The surface this binder covers is part helix and part loop, with a hydrophobic patch set among arginines and lysines. It belongs to a target identified only as a cytoplasmic protein, and the sequence may be a single domain of it.

Target: MRDLDAVFAALAKSTFRRRFALGMREGRYLREKGVETVIAQAHVLIGKRLAPEVPANDGKQTPFRGHPVFIAQHATATCCRACLAKWHGIAAGKTLDEAERRHVVDAIERWLRAQPLPMASAPAHENPQRELPF

Starting minibinder, 83 residues: MLRFHLRIVSLDEEINVPEDVSSKDPNDEETLRAFYDYLERRFGENGDLPGLPTFEDFKEQIKNGRVLFFVDDLLYEVTVKDE

The two are predicted to dock like this:
Amino acid sequence: MRDLDAVFAALAKSTFRRRFALGMREGRYLREKGVETVIAQAHVLIGKRLAPEVPANDGKQTPFRGHPVFIAQHATATCCRACLAKWHGIAAGKTLDEAERRHVVDAIERWLRAQPLPMASAPAHENPQRELPF
Amino acid sequence: MLRFHLRIVSLDEEINVPEDVSSKDPNDEETLRAFYDYLERRFGENGDLPGLPTFEDFKEQIKNGRVLFFVDDLLYEVTVKDE
């Protein structure tokens, strides 16, 4: 299993992986649920969709939209077993063990925590740091 | 005949889907819309702000075999099975 700092350094060089960002709907979901809740959901989703020796969808791709974890998986190359082998050094052909599952979720968490989250309805001109002098 | 199945993954329980939305052709958009509207009715009042995917994302995900979404702390799964 590769060190996450090394993995993120490699991801930063990939034009494909660098382009993934949360959409408005996924960003709102992450803000309103909170990152801790979404990380708990990541553990469940990874365990169901990615961890099995032969994933239930016959190796079908992680969705590109719908949940912030799905976006993070594409951005961190944790979206399929082939990507785990190539980018993270996690072999295909066996069920992910606990350390491997934690590594995958740690990559997802790191990416999610680095994402900017827009304010729901607070316009930029209402920012207290930008208030004009009286 | 193809049928939609709805399951609570976290509890390992199947939910009985009304016959009028479960036993139609899931490749037909009208059928997909009817089932999706059922999901919105069932979960929209009691569910998380927007745990369900959009209808367009639902259509794409169901073509790939299943849809997974959270309502509160529970993970739900929709599949299509030939019965």

Every structure and binding effect here comes from computation, with nothing measured at the bench. Each mutant is made from the baseline, the best design so far, and compared with it.

## Mutant 1: D48R

Problem: Which binds more strongly, D48R or the baseline?

Solution: Neither is predicted to lead, so the baseline stays. The starting design has no reliable modelled placement on the target, and the new loop arginine finds no lasting partner.

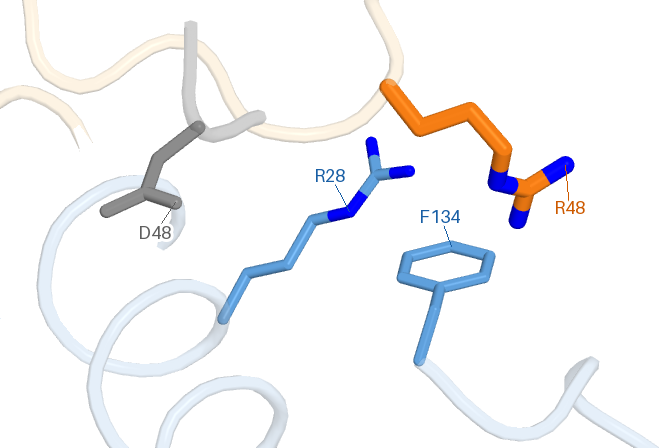
D48R with target Arg28 and Phe134; the old side chain is gray, the new one orange and target residues blue. Each close-up shows one of several predicted models, with close polar atoms joined by dashes; the description keeps to bonds found in a majority of the models.

## Mutant 2: F70Q

Problem: Does F70Q leave binding unchanged?

Solution: No, predicted binding falls. An aromatic ring on the binder's third strand becomes a polar amide, but neither design docks convincingly, so contacts cannot explain the decline.

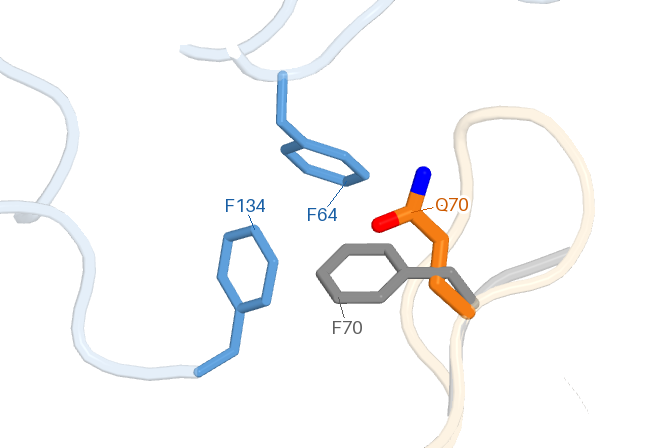
F70Q with target Phe64 and Phe134.

## Mutant 3: R66Q

Problem: What would you expect from R66Q?

Solution: A predicted improvement, making this the baseline. The binder now has a defined placement, with loop residue Gln66 hydrogen bonding to target Arg49 and Asn57. A neutral amide plausibly suits this basic neighbourhood better than another positive charge.

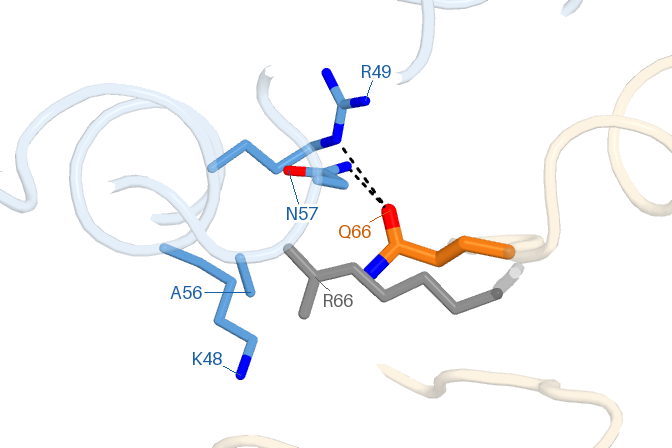
R66Q with target Lys48, Arg49, Ala56 and Asn57.

## Mutant 4: F70A

Problem: How does F70A affect complex formation?

Solution: It is predicted to be strongly disfavoured. Binder Phe70 rests against target Gln41, Val44, Leu45 and His67. Alanine's methyl group probably cannot cover that patch, and the binder's placement becomes uncertain.

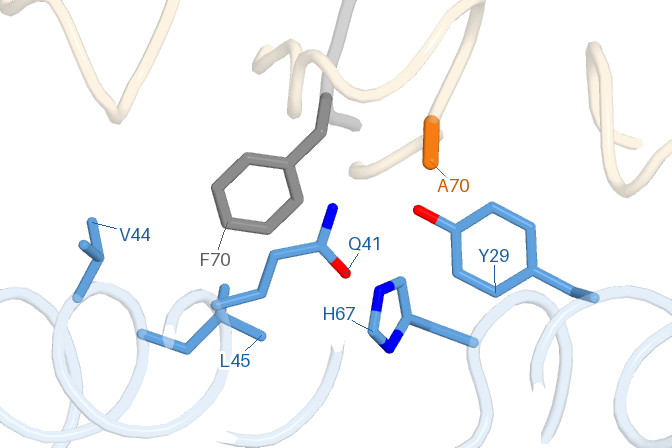
F70A with target Gln41, Val44, Leu45 and His67.

## Mutant 5: E13L and Q61N

Problem: How do E13L and Q61N together rank against the baseline?

Solution: About level in predicted binding, so neither is kept. Binder position 13, on the second strand, holds no contact either way. On the third helix, the shorter Asn61 still touches target Pro63 but loses glutamine's hydrogen bond to the target Arg65 backbone.

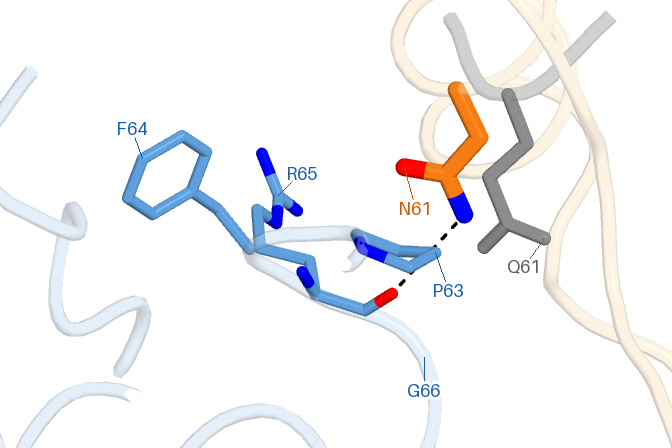
Q61N with target Pro63, Phe64, Arg65 and Gly66.

## Mutant 6: E40R, E45K and Q61N

Problem: Is binding the same after E40R, E45K and Q61N?

Solution: No, predicted binding rises, and all three carry forward. Neither charge reversal, in the second helix or a loop, engages the target, and binder Asn61 again loses the hydrogen bond. Elsewhere, binder Pro53 gains contact with target Gly66, and binder Leu68 with target Phe70. No single substitution can take the credit.

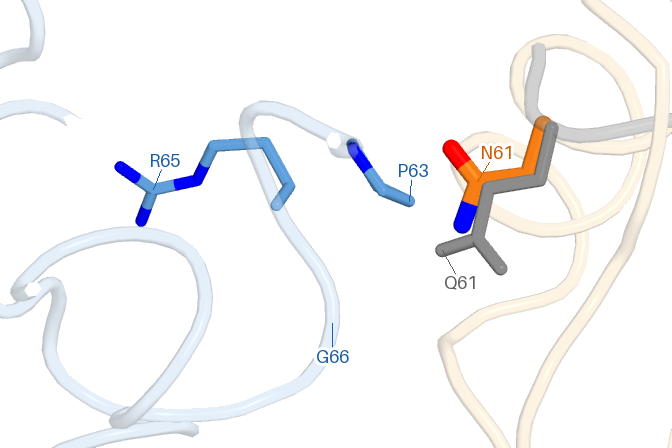
Q61N with target Pro63, Arg65 and Gly66.

## Mutant 7: E13L, S22L and Q66S

Problem: What outcome do you anticipate for E13L, S22L and Q66S?

Solution: A predicted decline, with the binder shifting position. Binder positions 13 and 22 (first helix) lack stable contacts before and after. Binder Ser66 only grazes target Arg49, where glutamine makes a hydrogen bond. Serine may be too short, though its effect is not isolated.

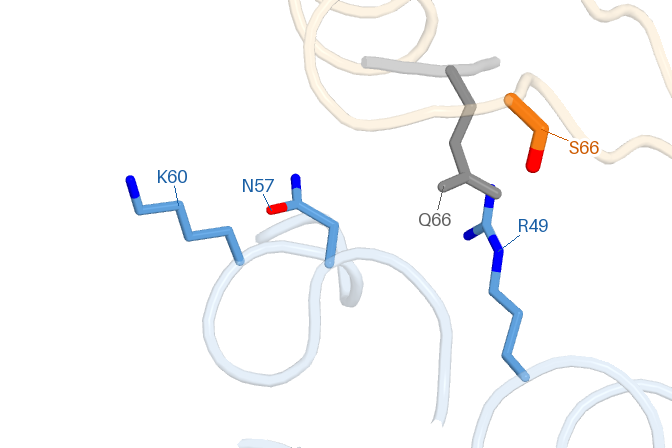
Q66S with target Arg49, Asn57 and Lys60.

## Mutant 8: L68V and F70I

Problem: What do L68V and F70I do to complex formation?

Solution: They are predicted to hinder it greatly, leaving no dependable docking. In the baseline's third strand, Leu68 meets target Arg49 and Phe70, while binder Phe70 covers the patch around target Val44. Both replacements are hydrophobic but smaller and beta-branched, suggesting that reach and shape matter.

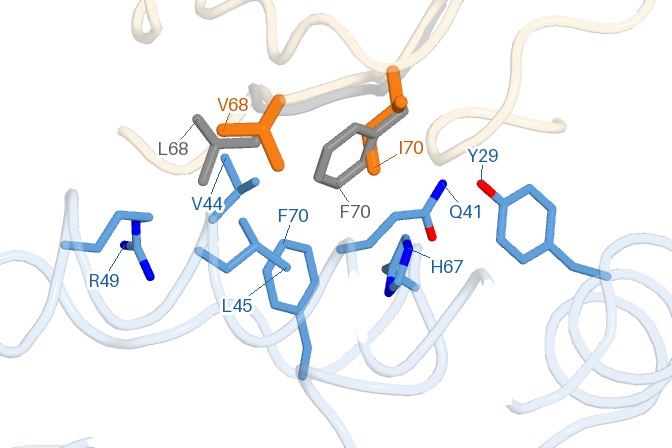
L68V and F70I with target Val44, Leu45, Arg49, His67 and Phe70.

## Mutant 9: L11K

Problem: Which is the stronger binder, L11K or the baseline?

Solution: The mutant is predicted stronger and becomes the baseline. Neither residue at this loop position holds a target contact, so the benefit seems indirect. Binder Glu77 gains a salt bridge to target Arg49, the binder Asp72 backbone hydrogen bonds to target Gln41, and binder Gln66 meets target Lys60.

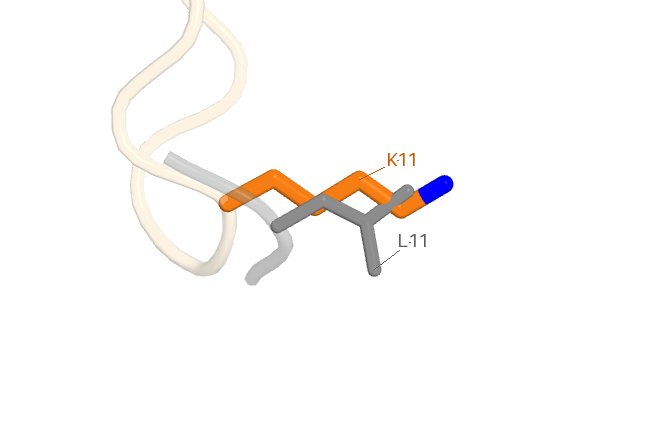
L11K, with no target residue near enough to draw.

## Mutant 10: G65V

Problem: Does binding hold steady with G65V?

Solution: No, computed binding drops. Valine presses against target Lys60, which glycine only brushes, but binder Asp72 loses its hydrogen bond to target Gln41. The loop may need glycine's backbone freedom more than the extra contact.

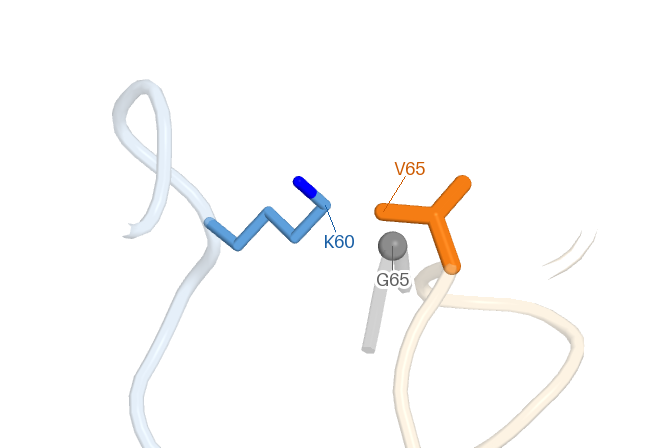
G65V with target Lys60.

## Mutant 11: S10Y and F70R

Problem: If you try S10Y with F70R, what happens?

Solution: A large predicted decline, with no clear binding position. Binder loop residue Ser10 only skims target Lys48, whereas binder Phe70 sits against target Gln41, Val44 and His67. Placing a charge on that patch is the likelier cause, although the bulky tyrosine may contribute.

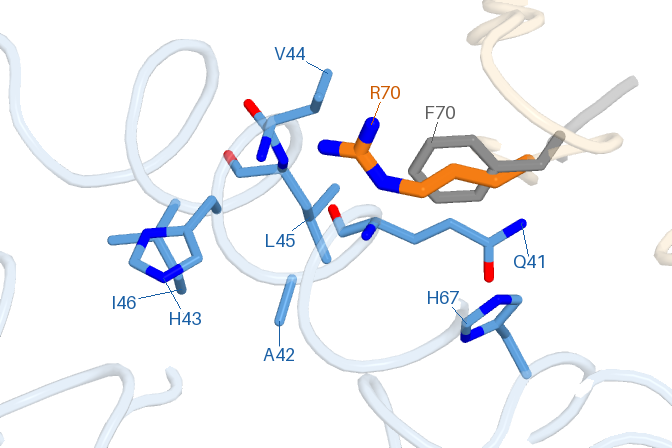
F70R with target Gln41, Val44, Leu45 and His67.

## Mutant 12: V9A and P53A

Problem: How does the complex fare with V9A and P53A?

Solution: Its formation is predicted to be much less favourable. Binder Ala9 keeps valine's contact with target Lys48, but binder Ala53 loses proline's light touch on target Arg25 and Gly66. The binder moves, and its Leu52 and Thr54 release target Arg25. Proline's rigidity may organize that stretch, though the two loop substitutions are not tested separately.

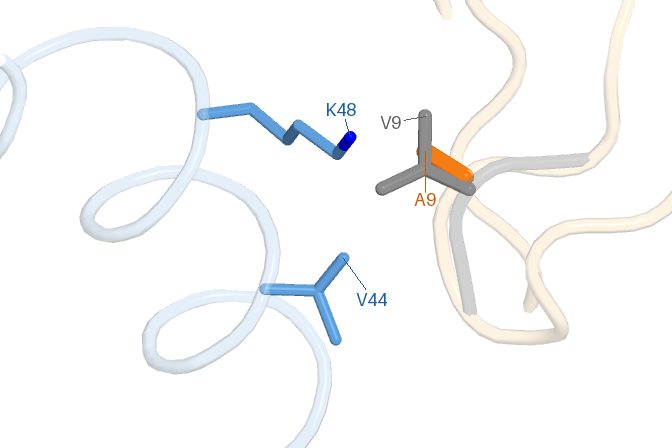
V9A with target Val44 and Lys48.

## Mutant 13: D57N

Problem: Does D57N or the baseline bind more tightly?

Solution: The baseline, by a wide predicted margin. Binder Asp57, on the third helix, lies near the similarly charged target Glu26 but also rests against target Arg65. Asparagine hardly touches that arginine, and binder Leu52 loses its backbone hydrogen bond to target Arg25. Attraction to this basic surface may outweigh the local repulsion.

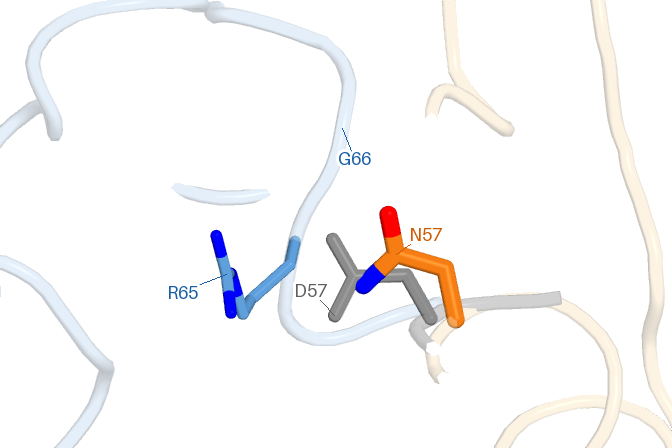
D57N with target Arg65 and Gly66.

## Mutant 14: L75Q

Problem: Is binding unaffected by L75Q?

Solution: No, predicted binding falls steeply, and the binder finds no convincing fit. Its Leu75, on the fourth strand, lies against target Leu45 and Arg49. A polar amide is probably a poor partner for the target's leucine.

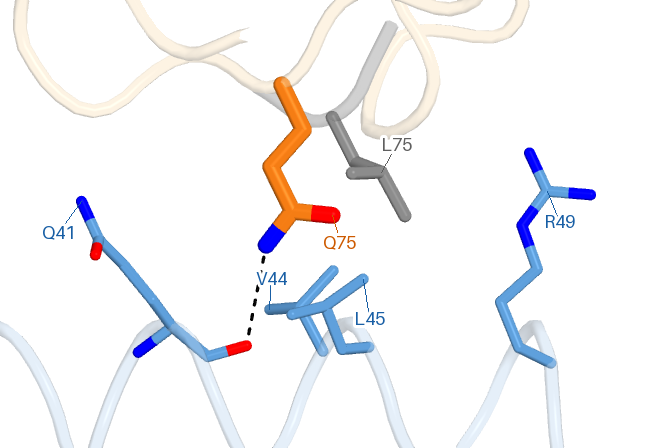
L75Q with target Gln41, Val44, Leu45 and Arg49.

## Mutant 15: N16E and T31S

Problem: What should follow from N16E with T31S?

Solution: A predicted improvement, and both join the baseline. Neither site, in a loop and the second helix respectively, engages the target before or after. Binder Pro50 gains contact with target Tyr29 and binder Leu68 with target Arg49, while hydrogen bonds to target Arg49 and Gln41 disappear. These trades do not clearly explain the gain.

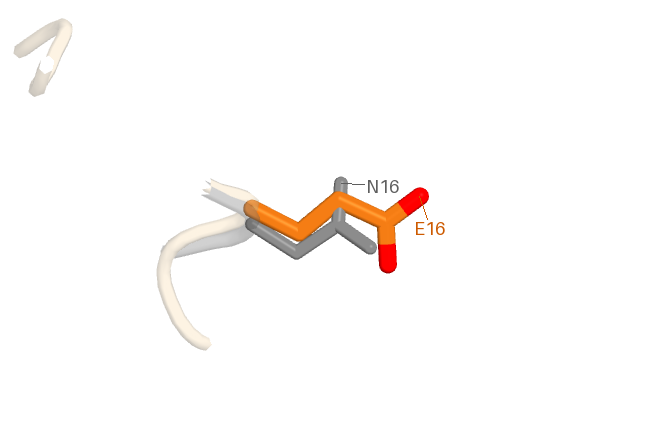
N16E, with no target residue within drawing range.

## Mutant 16: L75F

Problem: What is your prediction for complex formation with L75F?

Solution: It is computed to be heavily disfavoured. Leucine fits against target Val44 and Leu45, while the ring reaches target Gln41, Leu45, His67 and Phe70. The binder shifts, losing contacts with target Tyr29 and Arg25, so the larger side chain seems to fit only at the expense of other parts of the interface.

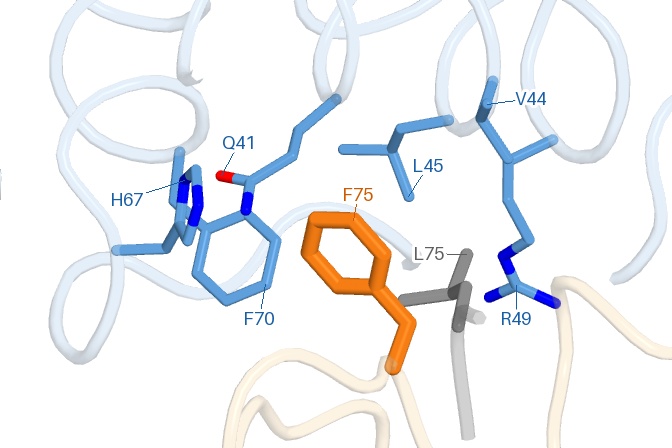
L75F with target Gln41, Val44, Leu45, His67 and Phe70.

## Mutant 17: P53A, N61I and F70D

Problem: Where does the combination of P53A, N61I and F70D rank?

Solution: Far below the baseline in predicted binding, with no trustworthy placement. In the baseline, Pro53 touches target Gly66, binder Asn61 hydrogen bonds to the target Arg65 backbone, and binder Phe70 covers the hydrophobic patch. Burying aspartate there is probably costly, but all three may contribute.

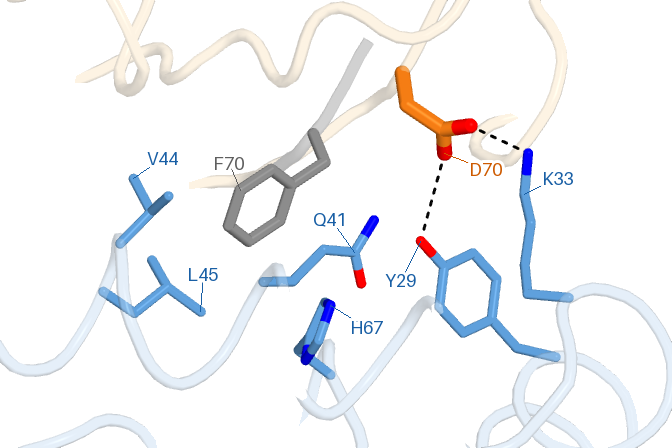
F70D with target Gln41, Val44, Leu45 and His67.

## Mutant 18: R40I, G51L and Q66K

Problem: Do R40I, G51L and Q66K leave binding as it is?

Solution: No, predicted binding drops sharply and the binder repositions. Its position 40 still has no stable contact, while its loop residue Leu51 leans on target Tyr29 and His67, where glycine only skims Tyr29 and Gly66. Binder Lys66 gives up glutamine's contact with target Lys60 and hydrogen bond to the target Gln61 backbone. Added bulk and charge repulsion are both plausible causes.

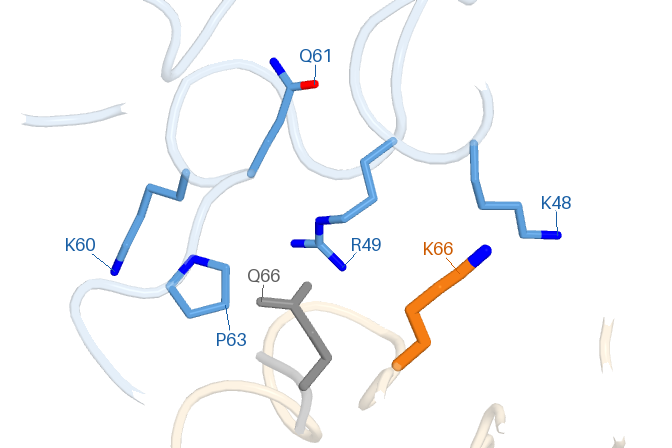
Q66K with target Arg49, Lys60 and Gln61.

## Mutant 19: E83Q

Problem: What effect would you expect E83Q to have?

Solution: Essentially no predicted change, so the baseline stays. The binder's terminal residue has no lasting target contact, whether charged or neutral.

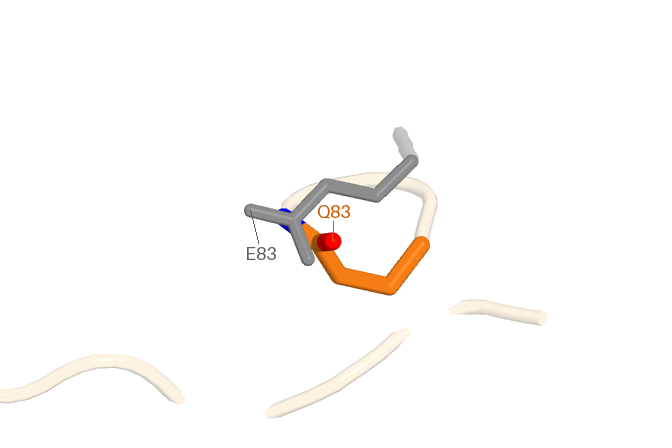
E83Q, with no target residue close enough to show.

## What the target wants

The best design is mutant 15, predicted to bind far better than the start. It carries L11K, N16E, T31S, E40R, E45K, Q61N and R66Q.

Final design: MLRFHLRIVSKDEEIEVPEDVSSKDPNDEESLRAFYDYLRRRFGKNGDLPGLPTFEDFKENIKNGQVLFFVDDLLYEVTVKDE

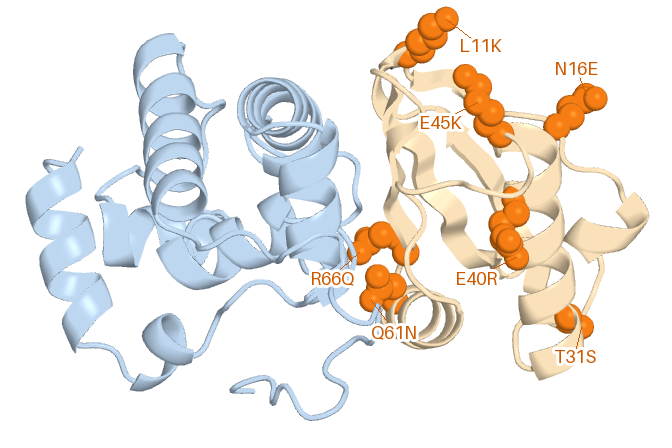
The final complex, with the target pale blue, the binder pale orange and side chains that differ from the start as orange spheres.

The predictions favour a closely fitted hydrophobic centre, with binder Phe70 and Leu75 over target Val44 and Leu45, and binder Leu68 against target Arg49, Pro63 and Phe70. Every mutant replacing binder Phe70 fares worse, and binder position 75 prefers leucine to both an amide and a ring.

Around that centre, they favour acids and neutral amides facing the basic surface: binder Glu77 at target Arg49, binder Asp57 and Asn61 at target Arg65, and binder Gln66 at target Lys60 and Gln61. The binder loop from Pro50 to Thr54 holds target Arg25, Tyr29 and Gly66, while binder Val9 meets target Lys48.

In the binder, the predictions argue against a positive charge at 66, neutralizing Asp57 and enlarging Gly65. Less directly, they also support keeping Gly51 and Pro53. Substitutions outside the interface can improve predicted binding, while an extra contact can cost more than it brings.